# Nanobody substitutions against a McjB C-terminal domain protein

The target is the microcin J25-processing protein McjB C-terminal domain-containing protein from Bacillales.

Target sequence: MVLILQKVKTLVSLDSRKRKMLNEAFFYLAWARILKIIPFKKLAPSLGIQMEETTLENIRENRETLQNVSDVIHIMSIYTFWESQCLVKAIAGMKMLQKRRIESTLYFGTAKDEEGKMIAHAWLRSGAFYVTGVEGMEKFTVVTKFANRIIDKEIRGNNDENQ

Starting nanobody, numbered sequentially along the chain: QVQLVESGGGLVQPRGSLRLSCAASGFTVKYHEMSWYRQAPGKEREMVSTIYGPSGSTNYSDSVKGRFTISRDNAKNTVYLHMNSLKPEDTAVYYCNAFIPRSDPWGQGTQVTVSS

In silico complex, binder last:
């Protein structure tokens, strides 16, 4: 009960813009978790162009937005009832950036833990900024990656419905 | 905890050289945008140089192009600013900054004074 009351007080004390972004993060985290039900090979085309990367340099105008998206996904993943996996956070971050017309690259990698068992990790990058999953990513070998580019002329079809 | 510590400032003659250092802890400089800024008395803080983590590419303000070089040593988790051909106009407090998730870290600053 005390922990729940502290979470509510934290949410109420945020300014209106931050609360709106937190609500958005909640919905995208939930939506991305539902997307995990479908097989990955059916999900993958929606993540972007496979084995391509977006620019590695930041756009100065995006700095505040990148921080805010990273913040609200981090906060919401801690305060929600369910556990949000690294892939779920990366997809939610990608969608929030896409809505704001900011391109990103989603990475999926594998490694072995100290017991030799295969483990996986997903992370999201925009420019030189790692929006989700930066902790420990260096120990993973990239297996696949997806460039989510912003299509101004709709050359790529109908994946841009979240404008 | 995230921390940036600048060092290497001092008094130098015109046309002299200095190397500033920014030691980072709590994150890995290799993956992140690292920048040097400076603030002269009575002026606004301005960007001097940036190194972009994943690519390693660099950018410089027009006032320092050709004279200053930003670099990093990933093994020491440290960013450098190599300042050559110093001018009195370069006199300022120099700050290190990192663009990382959930933080806006700045160092305490290191004073560079170019005597005139």
């Amino acid at each position: 009960m005390v922990l729940i009351l502290q979470k509510v007080k934290t949410l109420v004390s945020l300014d209106s813009r931050k609360r709106k972004m937190l609500n958005e993060a909640f919905f995208y985290l939930a939506w991305a978790r539902i997307l995990k039900i479908i097989p990955f090979k059916k999900l993958a085309p929606s993540l972007g162009i496979q084995m391509e990367e977006t620019t590695l340099e930041n756009i100065r105008e995006n700095r505040e937005t990148l921080q805010n998206v990273s913040d609200v996904i981090h906060i919401m993943s801690i305060y929600t009832f369910w556990e949000s996996q690294c892939l779920v956070k990366a997809i939610a971050g990608m969608k929030m950036l896409q809505k704001r017309r900011i391109e990103s690259t989603l990475y999926f990698g594998t490694a072995k833990d100290e017991e030799g068992k295969m483990i996986a990790h997903a992370w999201l990058r925009s420019g030189a900024f790692y929006v989700t999953g930066v902790e420990g990513m260096e120990k993973f070998t990239v297996v696949t990656k997806f460039a989510n580019r912003i299509i101004d002329k709709e050359i790529r079809g109908n994946n841009d419905e979240n404008q | 905890q995230v921390q940036l510590v600048e060092s290497g400032g001092g008094l130098v003659q015109p046309r002299g050289s200095l190397r500033l250092s920014c030691a980072a802890s709590g994150f890995t400089v290799k993956y992140h945008e690292m920048s040097w800024y400076r603030q002269a008395p009575g002026k606004e803080r301005e960007m001097v140089s940036t190194i972009y983590g994943p690519s390693g590419s660099t950018n410089y303000s027009d006032s320092v192009k050709g004279r200053f070089t930003i670099s990093r040593d990933n093994a020491k988790n440290t960013v450098y600013l190599h300042m050559n051909s110093l001018k009195p106009e370069d006199t300022a407090v120099y700050y290190c900054n990192a663009f990382i998730p959930r933080s806006d870290p700045w160092g305490q600053g290191t004073q560079v004074t170019v005597s005139s």

Every structure and binding outcome described here comes from computation, not from experiment.

## R102K

When introduced into the starting binder, R102K greatly impairs predicted binding. In CDR3, R102 forms a salt bridge with target E135, rests against target D71 and H74, and hydrogen bonds through its backbone to target Q67. The variant yields no reliable complex. Lysine keeps the charge, so the site probably needs arginine's reach or its flat guanidinium group. The starting design remains the parent, the best design so far.

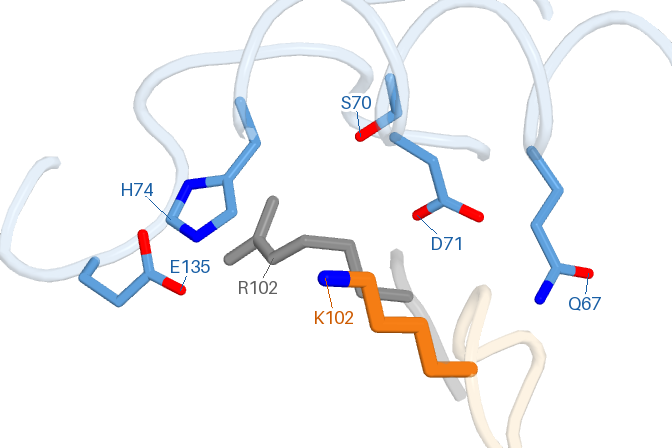
R102K is shown with target Q67, D71, H74 and E135, with the old side chain in gray, the new one in orange and target residues in blue. Dashes in these pictures mark polar contacts in a single prediction; the discussion ignores those that don't recur across predictions.

## F99Y/R102K

F99Y/R102K, when placed in the parent, shifts predicted binding sharply for the worse. F99, also in CDR3, sits against target N58, R63, L66, Q67 and F129. A tyrosine hydroxyl may be hard to accommodate there, but R102K alone already leaves the binder without a dependable placement, so the effect of F99Y is unknown.

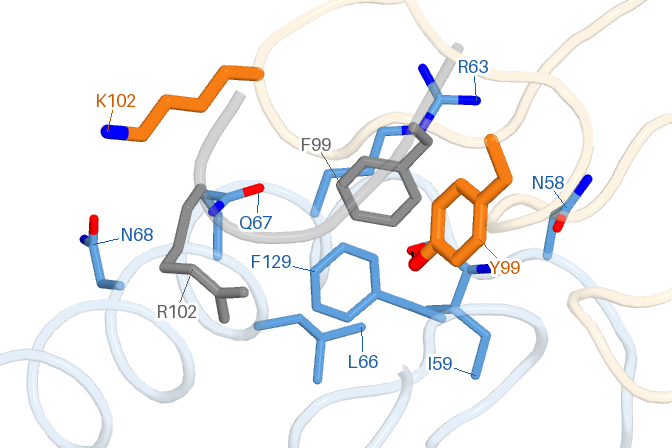
F99Y/R102K is shown with target N58, R63, L66, Q67 and F129.

## Y31M/P101L/R102L

Here Y31M/P101L/R102L is examined, and modelled binding is greatly diminished. In the parent, Y31 of CDR1 lies against target Y130, M137 and E138, while P101 of CDR3 touches target F129. No convincing bound arrangement emerges for the variant. Leucine at 102 cannot form the salt bridge to target E135, a plausible cause that this combination does not isolate.

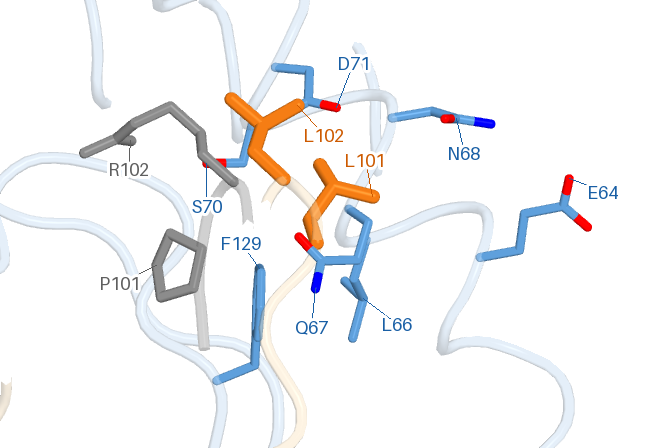
R102L and P101L are laid onto the parent's pose, near target Q67, S70, D71 and F129.

## Y31N/F99P

Benchmarked against the parent, Y31N/F99P ranks far lower for predicted binding. Two aromatic rings disappear, one facing target Y130 and M137 and the other facing target L66 and F129, and the binder's position becomes uncertain. Proline may also distort the CDR3 backbone, though either substitution could be responsible.

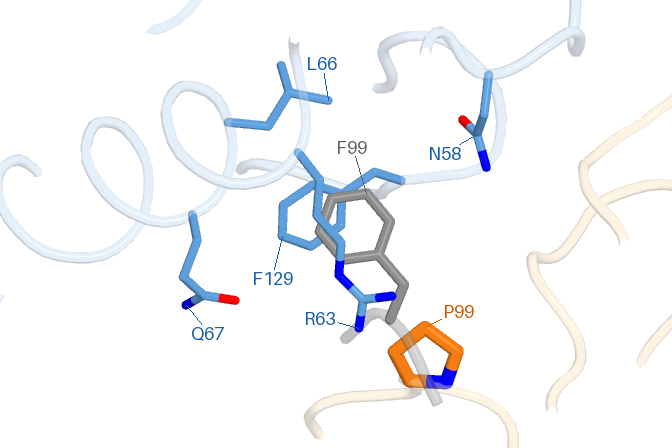
F99P is shown with target N58, R63, L66, Q67 and F129.

## S57D

The S57D variant is predicted to bind the target less well. In CDR2, binder S57 hydrogen bonds to target E57, whereas aspartate makes no lasting contact. Binder Y52 and P54 also lose their packing against target A128. Repulsion between the two carboxylates probably nudges the loop away, and the substitution is dropped.

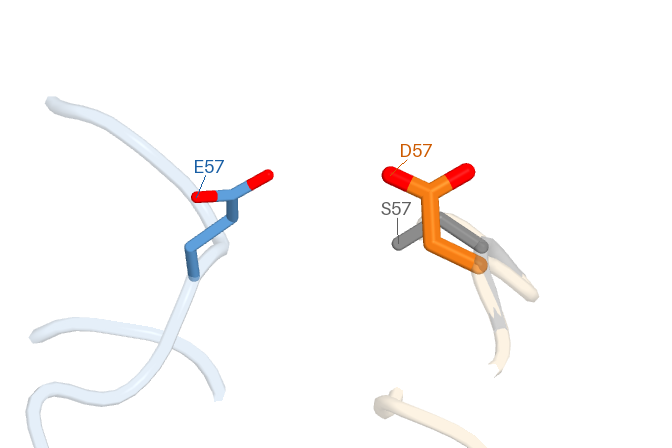
Binder S57D is shown beside target E57.

## R102I

Introducing R102I severely impairs computed binding, and the complex can no longer be modelled with confidence. Isoleucine is short, branched and uncharged, so it cannot pair with target E135. Together with R102K, this suggests that neither hydrophobic bulk nor positive charge alone replaces arginine.

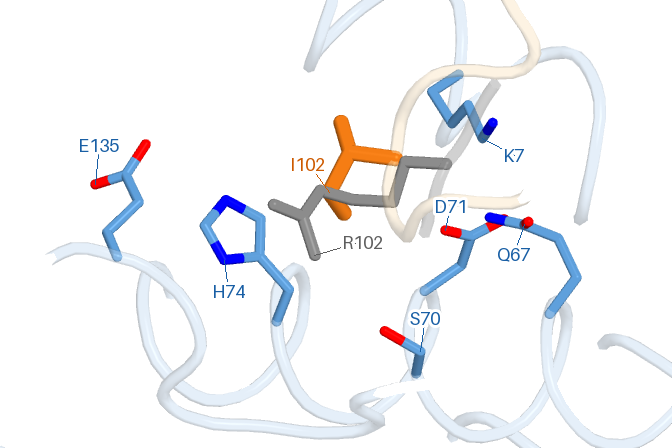
R102I is shown with target Q67, D71, H74 and E135.

## N97D/F99W/P101S

Placed in the parent, N97D/F99W/P101S causes a large unfavorable shift in predicted binding. N97 in CDR3 only grazes target R63, while F99 and P101 both meet target F129. Tryptophan may be too large for the site and serine may loosen the loop, but the variant gives no trustworthy structure to support either idea.

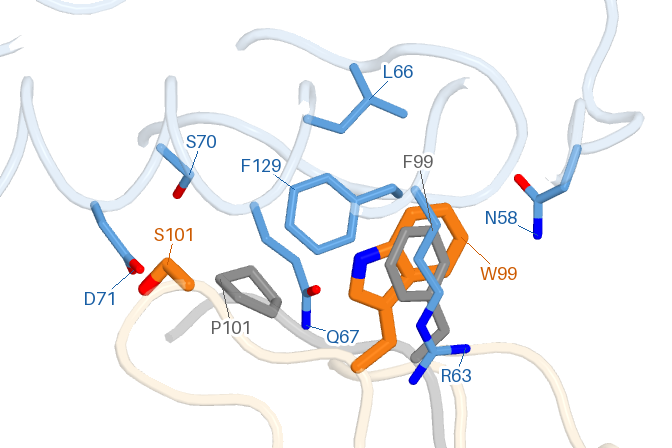
F99W and P101S are shown with target R63, L66, Q67 and F129.

## P101L

Here P101L is examined alone, and expected binding is greatly diminished. Proline rests on target F129, whereas the leucine variant finds no reliable placement. Since leucine is also nonpolar, proline's value probably lies in its compact shape or in the backbone restraint it provides next to binder R102.

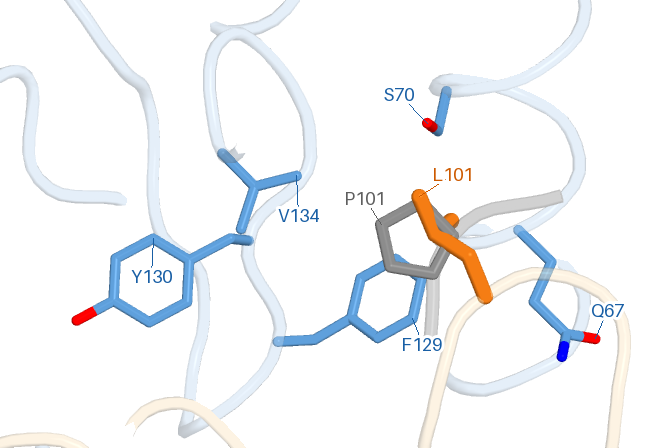
P101L is shown with target Q67, F129, Y130 and V134.

## F99L

Compared with the parent, F99L ranks far lower for predicted binding. Phenylalanine spans target N58, R63, L66, Q67 and F129, and with leucine the binding mode is unresolved. Hydrophobicity alone appears insufficient, perhaps because a broad, flat ring is needed to reach these neighbors together. The starting design is still the parent.

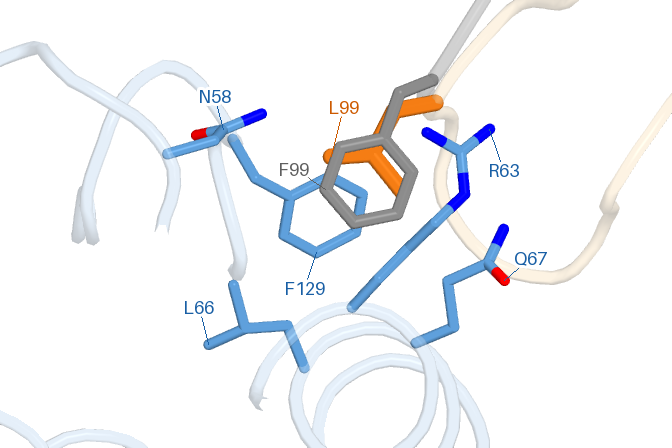
F99L is shown among target N58, R63, L66, Q67 and F129.

## Y31L

The Y31L variant is predicted to bind the target better. Leucine lies against target Y130, M137 and E138, just as tyrosine does, so the contacts do not explain the gain. The ring and hydroxyl seem dispensable, and a smaller nonpolar side chain may simply fit more easily. This variant becomes the parent.

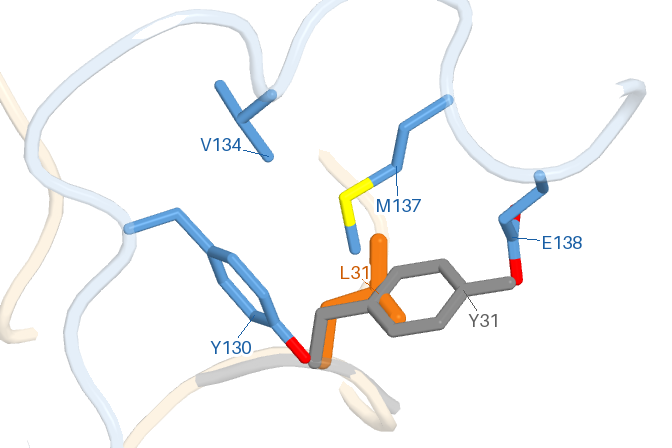
Y31L is shown with target Y130, V134, M137 and E138.

## P54R/S57K

When introduced into the new parent, P54R/S57K improves predicted binding. P54 touches target L56 and A128. Arginine keeps the L56 contact and adds a salt bridge to target E53 and a hydrogen bond to target Y107, despite approaching the like-charged target R125. Binder K57 packs against target E57 in place of serine's hydrogen bond, and binder S55 gains a hydrogen bond to that glutamate.

Positive charge in CDR2 probably suits this acidic stretch, which agrees with the S57D result. Neither substitution can be credited separately, and both are carried forward.

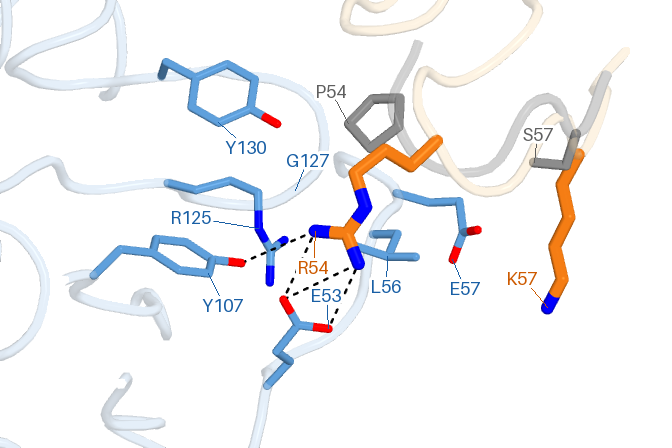
P54R/S57K is shown with target E53, L56, E57, Y107 and R125.

## L31Y/K57E/R102G

L31Y/K57E/R102G, placed in the parent, shifts modelled binding strongly downward, leaving no credible complex. L31Y undoes a favorable substitution, K57E puts an acid on the binder opposite target E57, and R102G removes the side chain that meets target H74 and E135. Earlier variants make each a suspect, and none is kept.

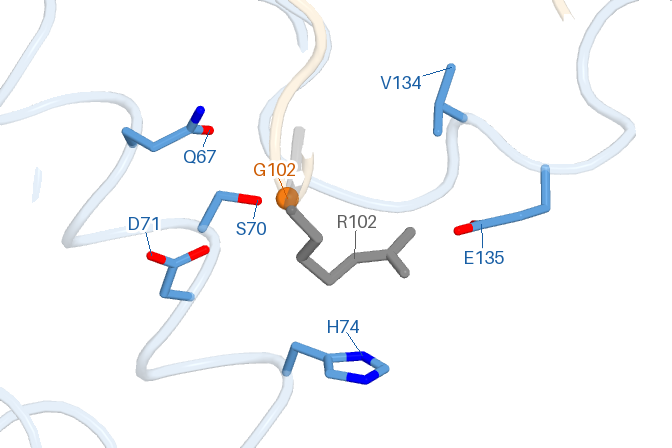
R102G is laid onto the parent's pose, near target Q67, D71, H74 and E135.

## L31Y/R54A/I100H

Here L31Y/R54A/I100H is examined, and predicted binding is much diminished, with no dependable bound structure. Tyrosine returns where leucine meets target M137 and E138, and alanine cannot reproduce the links from R54 to target E53 and Y107. I100 bonds to target Q67 through its backbone, which histidine could in principle still do, so its part is unclear. The parent is unchanged.

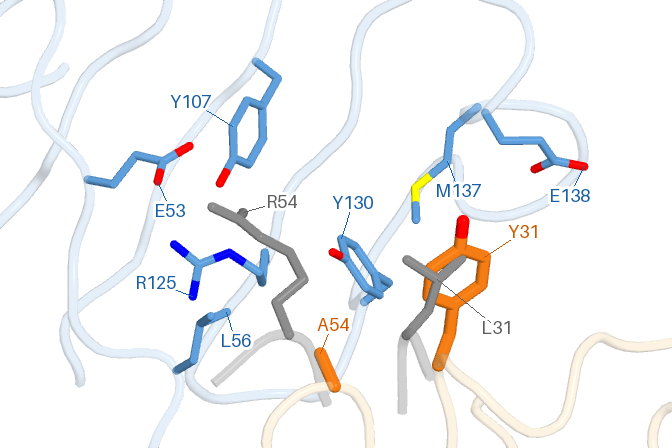
L31Y and R54A are shown with target E53, L56, Y107, M137 and E138.

## Y52F/S103N/D104A

Benchmarked against the parent, Y52F/S103N/D104A ranks higher for predicted binding. In CDR2, F52 keeps the ring packing against target E57, N58 and A128 but loses tyrosine's hydrogen bond to the N58 backbone. In CDR3, positions 102 and 103 both lose their backbone hydrogen bonds to target Q67. A104 brushes that glutamine, whereas D104 has no persistent contact.

These changes, mostly losses, do not account for the gain. Removing a negative charge near an acidic surface may help, but D104A is not tested alone. All three substitutions are carried forward.

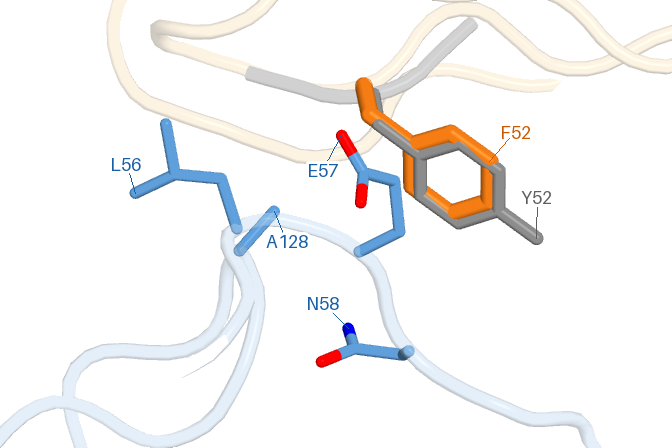
Y52F is shown with target L56, E57, N58 and A128.

## S55D/F99S

The S55D/F99S variant is expected to bind far worse, and it cannot be placed reliably on the target. Binder S55 touches target L56 and hydrogen bonds to target E57, which would probably repel an aspartate. F99S removes the ring lying against target N58, R63, L66 and F129. Given F99L, that loss could be enough by itself. The parent is retained.

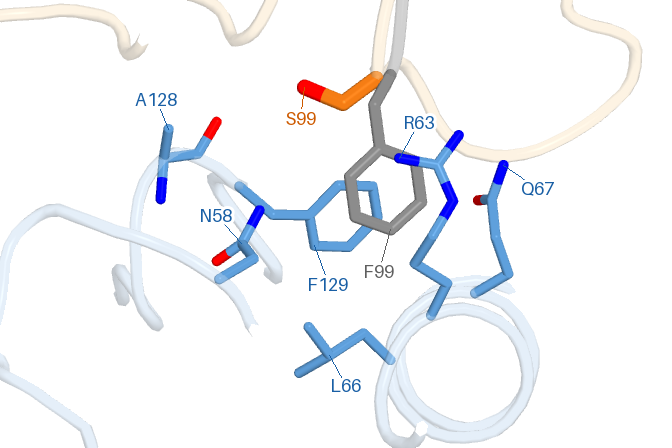
F99S is laid onto the parent's pose, among target N58, R63, L66 and F129.

## Final design

The best design carries Y31L/Y52F/P54R/S57K/S103N/D104A. It ranks far above the start for predicted binding, and its interface is modelled with confidence.

Final sequence: QVQLVESGGGLVQPRGSLRLSCAASGFTVKLHEMSWYRQAPGKEREMVSTIFGRSGKTNYSDSVKGRFTISRDNAKNTVYLHMNSLKPEDTAVYYCNAFIPRNAPWGQGTQVTVSS

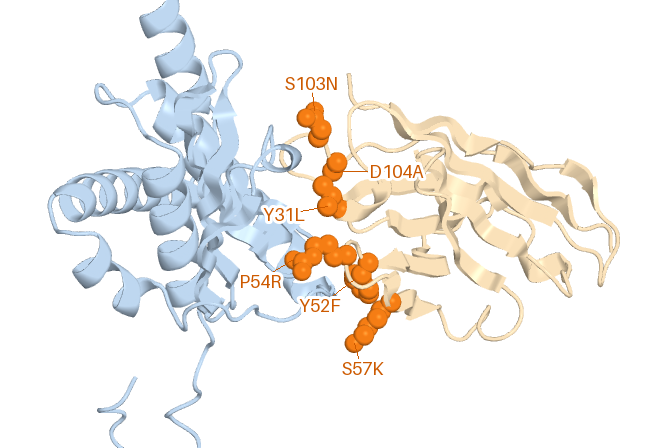
The whole final complex is shown with the target in pale blue, the binder in pale orange and the side chains that differ from the start as orange spheres.

## What this target wants from a binder

The predictions favor keeping F99, P101 and R102 in CDR3: a phenyl ring against target L66 and F129, a compact proline beside it, and an arginine reaching target H74 and E135. Every variant that alters any of them fares far worse, including those with only the conservative F99L or R102K.

Around this core, they favor leucine over tyrosine at binder position 31, and a positively charged CDR2, with R54 and K57 facing target E53 and E57. Position 52 stays aromatic, and F52, N103 and A104 are supported only as a set. The final model also pairs binder E33 with target N58 and R63, and framework Y37 with target R60, although no variant tests those positions.

The predictions argue against an acid at binder position 57, opposite target E57. The same caution plausibly applies at position 55, where the evidence comes only from a combined variant.